# Changing a minibinder against a cyanobacterial ATPase

The target was an ATPase from Cyanobacteriota, possibly a single domain of it.

Target sequence: MESIDDILAQLKSEYQDKDNPEQQKKQSSVKKEKAIEPKLPNLPPPASQKKSFSASNPEDALLSQIKAEFFQKDREEELKKQQQIQEEKIRQEQIKKQQRQALTREAEAWLKKLNPRSAEGLWFEEFAYSYSSKLEAAIDYLQALKET

Starting binder: NKKKKKKKKKIIKRMKRFIKRMFKKIDKIEKSSDSSDSEDEAAIAEAQEVIARMITVIKTFAKKL

The two are predicted to dock like this:
Amino acid sequence: MESIDDILAQLKSEYQDKDNPEQQKKQSSVKKEKAIEPKLPNLPPPASQKKSFSASNPEDALLSQIKAEFFQKDREEELKKQQQIQEEKIRQEQIKKQQRQALTREAEAWLKKLNPRSAEGLWFEEFAYSYSSKLEAAIDYLQALKET
Amino acid sequence: NKKKKKKKKKIIKRMKRFIKRMFKKIDKIEKSSDSSDSEDEAAIAEAQEVIARMITVIKTFAKKL
Repeated sequence: MESIDDILAQLKSEYQDKDNPEQQKKQSSVKKEKAIEPKLPNLPPPASQKKSFSASNPEDALLSQIKAEFFQKDREEELKKQQQIQEEKIRQEQIKKQQRQALTREAEAWLKKLNPRSAEGLWFEEFAYSYSSKLEAAIDYLQALKET
Repeated sequence: NKKKKKKKKKIIKRMKRFIKRMFKKIDKIEKSSDSSDSEDEAAIAEAQEVIARMITVIKTFAKKL
């Protein structure tokens, strides 16, 4: 690792014109269970809601009532699922916000400990030159270090 | 998002230039006659450690472009 040219060449090859080097393989041929969405012929939606059944026999009225009850129960379950999905999304956003707040506090503490005359301090000043604030630069710096 | 990528590329260019300057300084220390002084060795080791971190950060930034 002695030569400066070796390190610079390594950096060059990493962000060449090829923006995305993950053009590698496509394990897309591995989907053998196309969980075939049984998007079958969508079942007929419940008939128009204005459809009234003239149930001259009580058996037909009972069947209609049972059908409507099942349909309403399915709608309630679907709405509950959507609520659960939205609640989970909100929870994930709160977790991300807490993680960013924690990283922000870490960056503030790191800036306080940073010796501006040390080699790392001089490097950080050059790194932060293009940032609008040193805190924003420190957040990106620490995050990059954590992401190997 | 194109504006953000362009800003990251500028940062990477500045960091490459800074790394070249750091390597030139290390070269000068090694070429000035025989300084097997332990202070010089410590300074070189610190500079090399900082350069390794710089390369890690640059690699991470380039990967996200």

All structures and outcomes here were computed, so every judgment about binding is a prediction rather than a measurement.

## Variant 1: K7→F/F18→W/E49→D/T56→I

In the binder's first helix, K7 grazed target S130 and Y131, and F18 lay against target L122, W123 and E126. E49 and T56, in its second helix, had no stable contacts.

The modelled interface improved, making this the best design so far. F7 rested on target S130 and Y131, W18 on W123 and E126, and I56 on T148, while D49 stayed unengaged. Added nonpolar surface probably outweighed contacts lost by binder V50 and V57, though no single change could be credited.

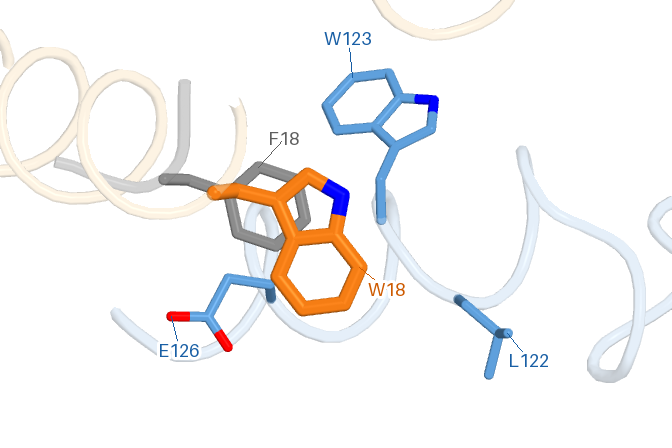
F18→W beside target L122, W123 and E126, with the old side chain gray, the new one orange and target residues blue. In every panel, a dashed line is a polar contact in that particular model; the text goes by what most predictions agree on, which may be fewer bonds.

## Variant 2: F7→Q/K10→N

In the first helix, F7 covered target S130 and Y131, while K10 only brushed S130.

Predicted binding was essentially unchanged, and neither change was kept. Q7 hydrogen-bonded to the backbone of target S130, and N10 made no lasting contact. A ring at position 7 therefore seemed dispensable.

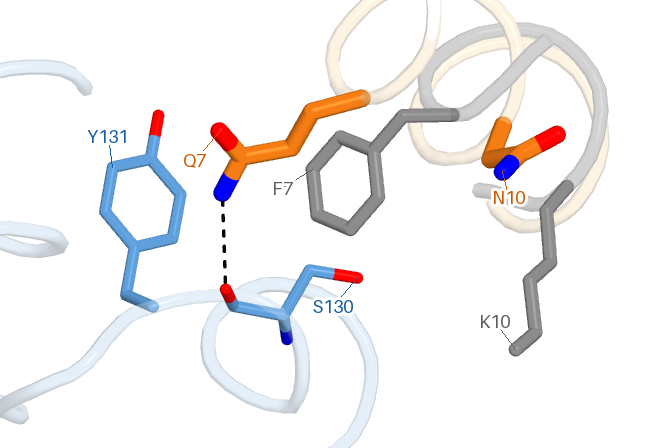
F7→Q/K10→N near target S130 and Y131.

## Variant 3: K8→L/M22→Y

Neither K8 nor M22, both in the first helix, touched the target consistently.

This pair outperformed the best design so far by a wide margin in silico and replaced it. Y22 settled against target A119 and W123 and hydrogen-bonded to the A119 backbone. Binder W18 also gained a hydrogen bond to target E126. Since L8 made no contact, the new ring was the likelier contributor, although leucine may have stabilized the helix.

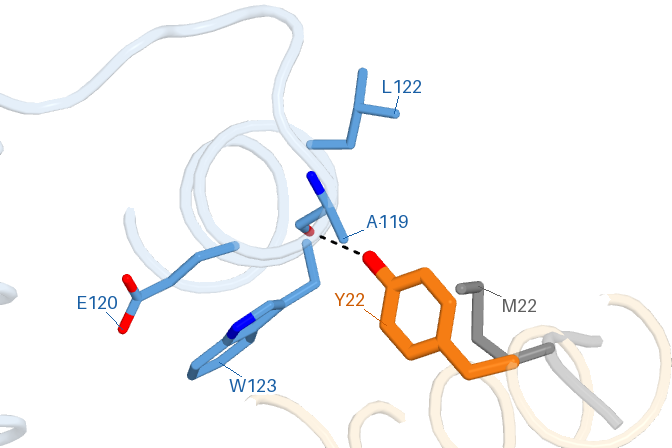
M22→Y among target A119, E120, L122 and W123.

## Variant 4: I11→L/R53→K/M54→P/K63→R

First-helix I11 touched target F127 and Y131. In the second helix, R53 formed a salt bridge with target E120, hydrogen-bonded to Y141 and leaned on L145. M54 met target W123, and K63 had no regular partner.

The modelled interface deteriorated sharply, leaving no reliable pose, and the variant was dropped. Proline was the main suspect, since it lacks the backbone NH a helix needs. Lysine might also have failed to reproduce arginine's several interactions.

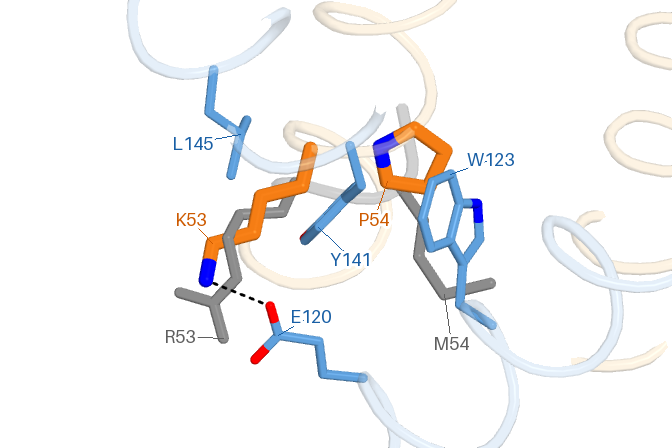
R53→K/M54→P with target E120, W123, Y141 and L145.

## Variant 5: R14→L/Y22→F

In the first helix, R14 hydrogen-bonded to target S130. Y22 lay on target A119 and W123, with a hydrogen bond to the A119 backbone.

These changes were predicted to boost binding, giving a new best design so far. The pose shifted, with L14 against target E126 and F127 and F22 still on A119 and W123. Binder R21 and K64 gained salt bridges to target E126 and E147, respectively. The tyrosine hydroxyl appeared unnecessary, and leucine plausibly suited the aromatic face of F127 better than a charged side chain did.

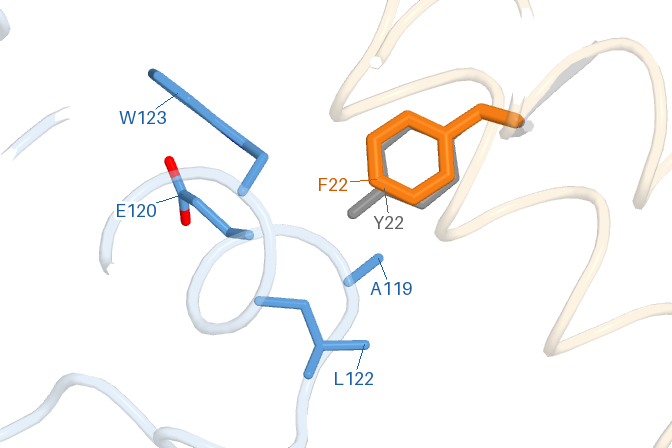
Y22→F beside target A119, E120, L122 and W123.

## Variant 6: K16→R/R53→V/I55→P/F61→Y

First-helix K16 skimmed target Y15. In the second helix, R53 engaged target E120, Y141 and L145, I55 touched target I7, and F61 sat against target F127 and A144.

The variant underperformed badly in silico, could not be placed with confidence, and was discarded. It combined a mid-helix proline, a lost salt bridge and a hydroxyl added at a nonpolar contact, any of which could have hurt.

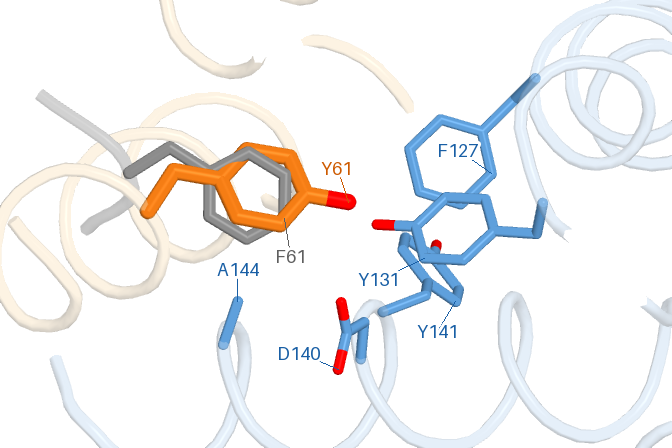
F61→Y overlaid on the earlier pose, with target F127, Y131, D140, Y141 and A144.

## Variant 7: E46→L/M54→I/K59→Y/K63→H

All four positions lay in the second helix. E46 touched target A119 and hydrogen-bonded to its backbone, while M54 contacted target W123. K59 only grazed target Q10 and E14, and K63 was free.

Predicted binding was greatly diminished, with no dependable pose, so nothing was retained. Leucine could not supply the side-chain hydrogen bond of E46, but the contacts did not single out a cause.

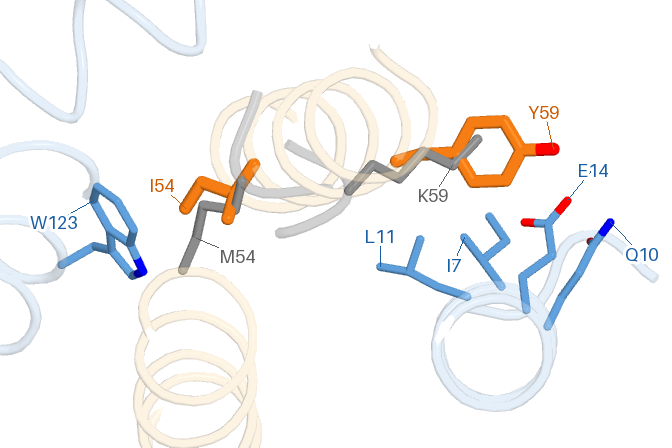
K59→Y/M54→I with target I7, Q10, L11, E14 and W123.

## Variant 8: L14→Q/I55→F

L14, on the first helix, rested against target E126 and F127. I55, on the second, met target I7.

A steep deterioration of the modelled interface ruled this pair out, and no trustworthy pose emerged. Glutamine may have been too polar beside target F127, or phenylalanine too bulky beside target I7.

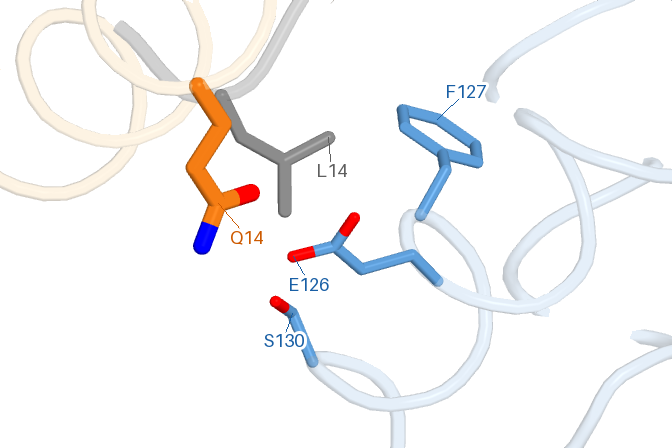
L14→Q overlaid on the earlier pose, near target E126, F127 and S130.

## Variant 9: F7→K/I11→V/L14→M/F23→W

Along the first helix, F7 touched target S130 and Y131, I11 touched F127, L14 touched E126 and F127, and F23 reached target I4.

The variant performed about equally in silico, so the best design so far stood. K7, V11 and M14 kept their predecessors' partners, suggesting that these sites accepted several side chains with enough hydrocarbon surface. W23 lost target I4, and binder R21 lost its salt bridge, with little net cost.

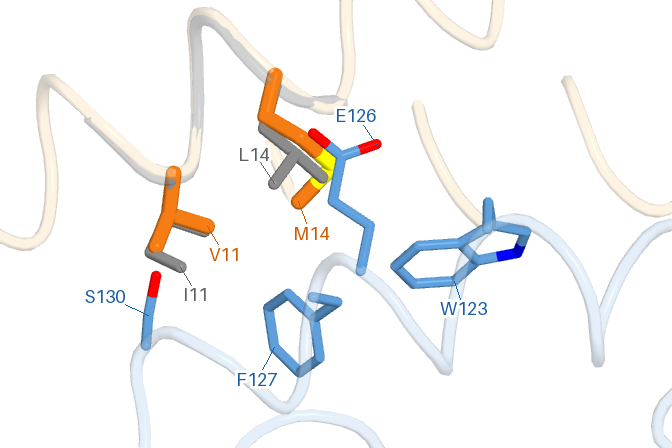
L14→M/I11→V near target W123, E126, F127 and S130, with the old binder overlaid on the new pose.

## Variant 10: I11→M/T60→S

First-helix I11 contacted target F127. Second-helix T60 lay against target A144 and E147 and hydrogen-bonded to the A144 backbone.

The modelled interface held level, and the changes were not adopted. M11 reached target S130 as well as F127. S60 stayed on target A144 but hydrogen-bonded to E147 instead, so one polar contact apparently replaced another.

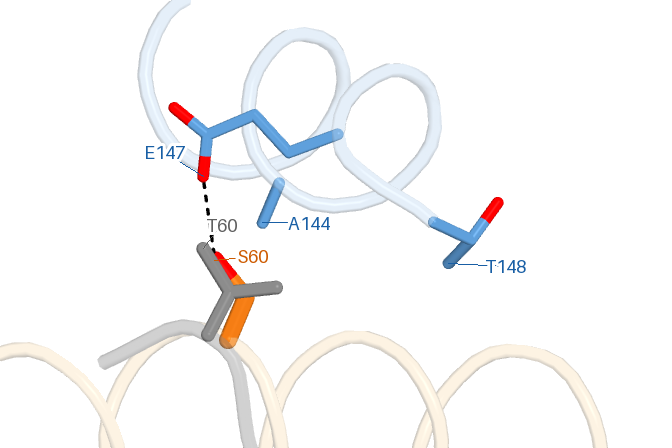
T60→S beside target A144, E147 and T148.

## Variant 11: M15→A/M54→I

These methionines, one from each helix, both touched target W123, and M15 also reached F127.

Binding was predicted to stay about the same, and the pair was set aside. The pose shifted so that A15, I54 and binder L14 all met target W123, while binder R53 lost its hydrogen bond to target Y141. Smaller nonpolar residues could apparently cover the tryptophan too. This also made M54→I a less likely sole cause of the decline in variant 7.

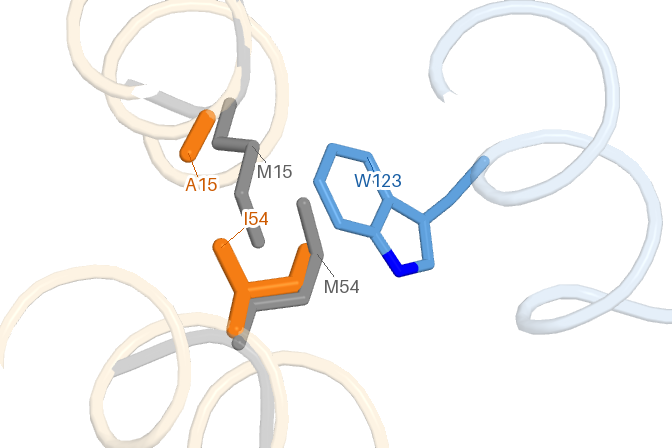
M15→A/M54→I around target W123, with the old binder overlaid on the new pose.

## Variant 12: W18→L/K64→H

First-helix W18 lay on target L122 and W123 and hydrogen-bonded to E126. K64, near the end of the second helix, formed a salt bridge with target E147.

This combination underperformed in silico and was rejected. L18 touched target W123 and E126 but lost L122 and the hydrogen bond, while H64 offered E147 a hydrogen bond in place of the salt bridge. Binder L14 and R17 also lost contacts around target E126. Both the smaller side chain and the weaker charge pairing could have contributed.

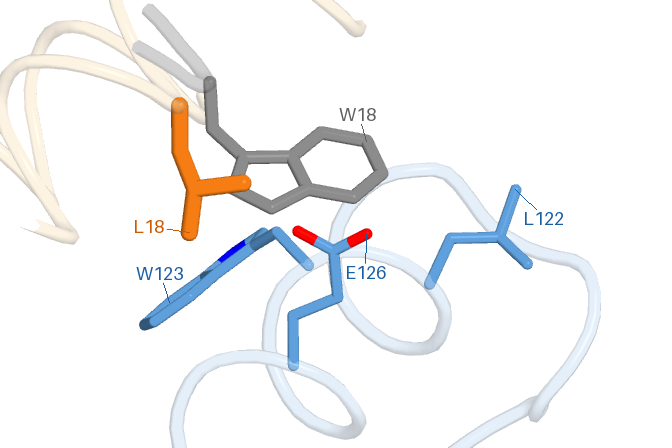
W18→L with target L122, W123 and E126.

## Variant 13: K4→E/I11→L

K4, early in the first helix, had no persistent partner, and I11 contacted target F127.

There was no appreciable change in the modelled interface, so the best design so far remained. E4 stayed clear of the target, and L11 touched target F127 and Y131. Leucine's acceptance here suggested that the loss in variant 4 came from its other changes.

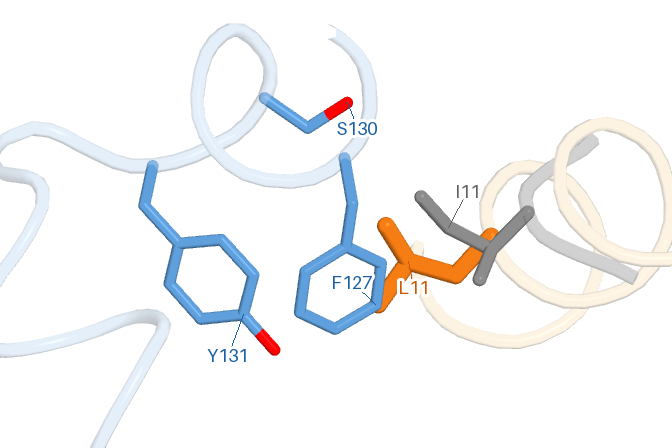
I11→L beside target F127, S130 and Y131.

## Variant 14: W18→K/V57→F

First-helix W18 engaged target L122, W123 and E126. Second-helix V57 nestled among target Y141, A144 and L145.

The changes were predicted to diminish binding severely and were abandoned, with no credible pose found. Lysine might have paired with target E126, but it lacked tryptophan's broad, flat surface. Phenylalanine may also have overfilled the space that valine occupied.

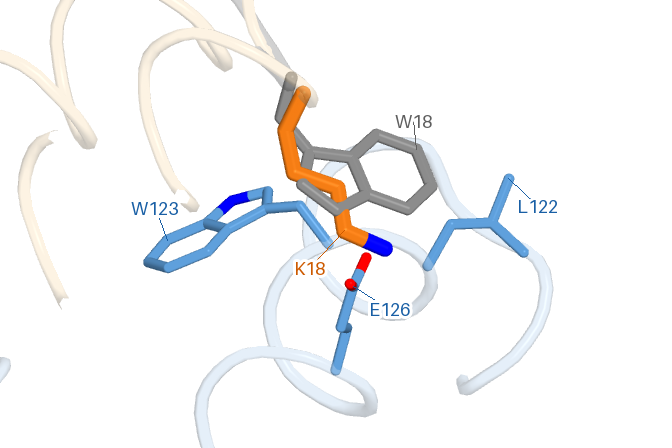
W18→K overlaid on the earlier pose, with target L122, W123 and E126.

## Variant 15: M15→R/V50→T

First-helix M15 lay against target W123 and F127, and second-helix V50 against target A119 and E120.

The modelled interface deteriorated greatly, and neither change was carried forward. The binder took a different pose, in which R15 touched target W123, formed a salt bridge with E120 and hydrogen-bonded to Y141. T50 retained only target A119. Since alanine had been tolerated at 15, the likelier problem there was a large, charged group among aromatics. Notably, R15 claimed the polar partners that binder R53 had held before.

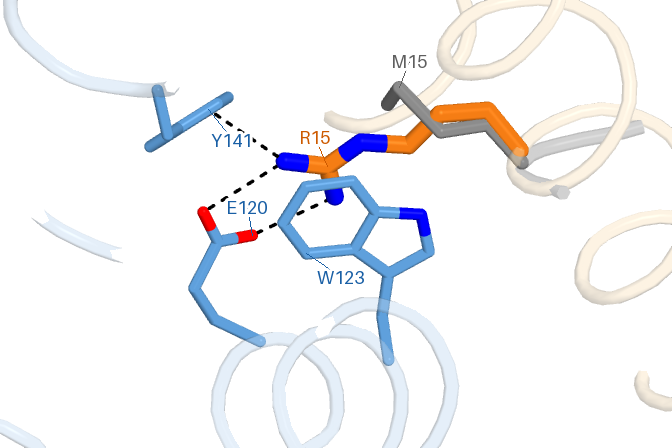
M15→R with target E120, W123 and Y141, and the old binder overlaid on the new pose.

## Variant 16: F22→H/K59→N

First-helix F22 covered target A119 and W123, while second-helix K59 lightly touched target Q10 and E14.

In silico, this variant underperformed heavily and was not kept. Its placement was uncertain. Histidine's smaller, more polar ring probably suited the site less well than phenylalanine or tyrosine. However, K59 had also been replaced in variant 7, so its loss could not be dismissed.

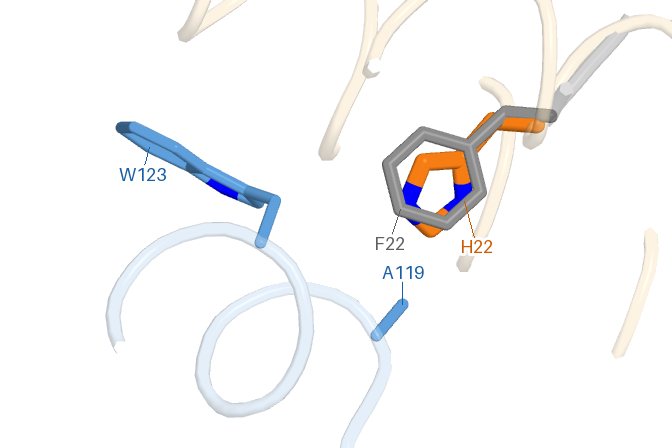
F22→H overlaid on the earlier pose, beside target A119 and W123.

## Variant 17: L14→A/W18→F

One turn apart on the first helix, L14 touched target E126 and F127, while W18 touched target L122 and W123 and hydrogen-bonded to E126.

A large drop in binding was predicted, and the variant was passed over. In a shifted pose, A14 still met target E126 and F127, and F18 met A119, L122 and W123 without the hydrogen bond. Binder F7 moved from target S130 and Y131 to F127, D140 and A144. Shrinking two neighboring side chains likely left the helix seated less well.

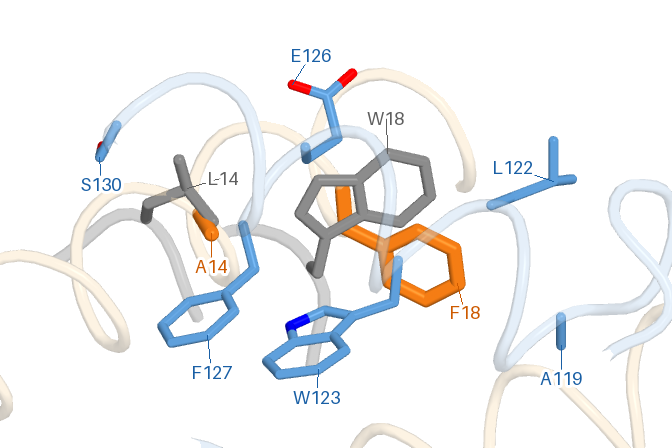
L14→A/W18→F with target A119, L122, W123, E126, F127 and S130.

## The best design and what the predictions favored

Variant 5 was the best overall. It carried K7→F/K8→L/R14→L/F18→W/M22→F/E49→D/T56→I, had a confidently modelled interface, and far outperformed the starting binder in silico.

Final binder: NKKKKKFLKKIIKLMKRWIKRFFKKIDKIEKSSDSSDSEDEAAIAEAQDVIARMIIVIKTFAKKL

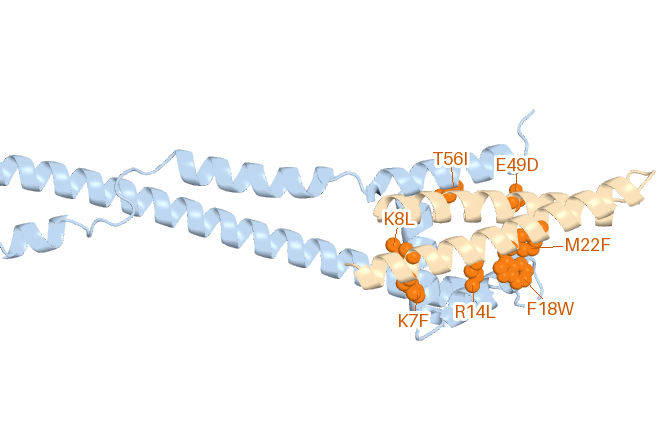
The final complex, with the target pale blue, the binder pale orange and side chains differing from the start as orange spheres.

The predictions favored nonpolar coverage of target W123 and F127. On the binder's first helix, that meant tryptophan at 18, which could also hydrogen-bond to target E126, phenylalanine or tyrosine at 22, and leucine or methionine at 14. Position 11 accepted isoleucine, valine, leucine or methionine, position 15 accepted methionine or alanine, and position 7 was permissive.

On the second helix, the favored design placed M54 on target W123, I55 on target I7, V57 among target Y141, A144 and L145, and F61 on target F127 and A144. Charged and polar residues complemented this packing: binder R17 and R21 paired with target E126, R53 with E120 and K64 with E147, while E46 hydrogen-bonded to the target's A119 backbone.

The predictions disfavored variants with proline in the second helix, polar or charged replacements at 14, 15, 18 or 22, smaller residues at 18, or phenylalanine at 55 or 57. Because every variant combined changes, these preferences remained inferences about the individual positions.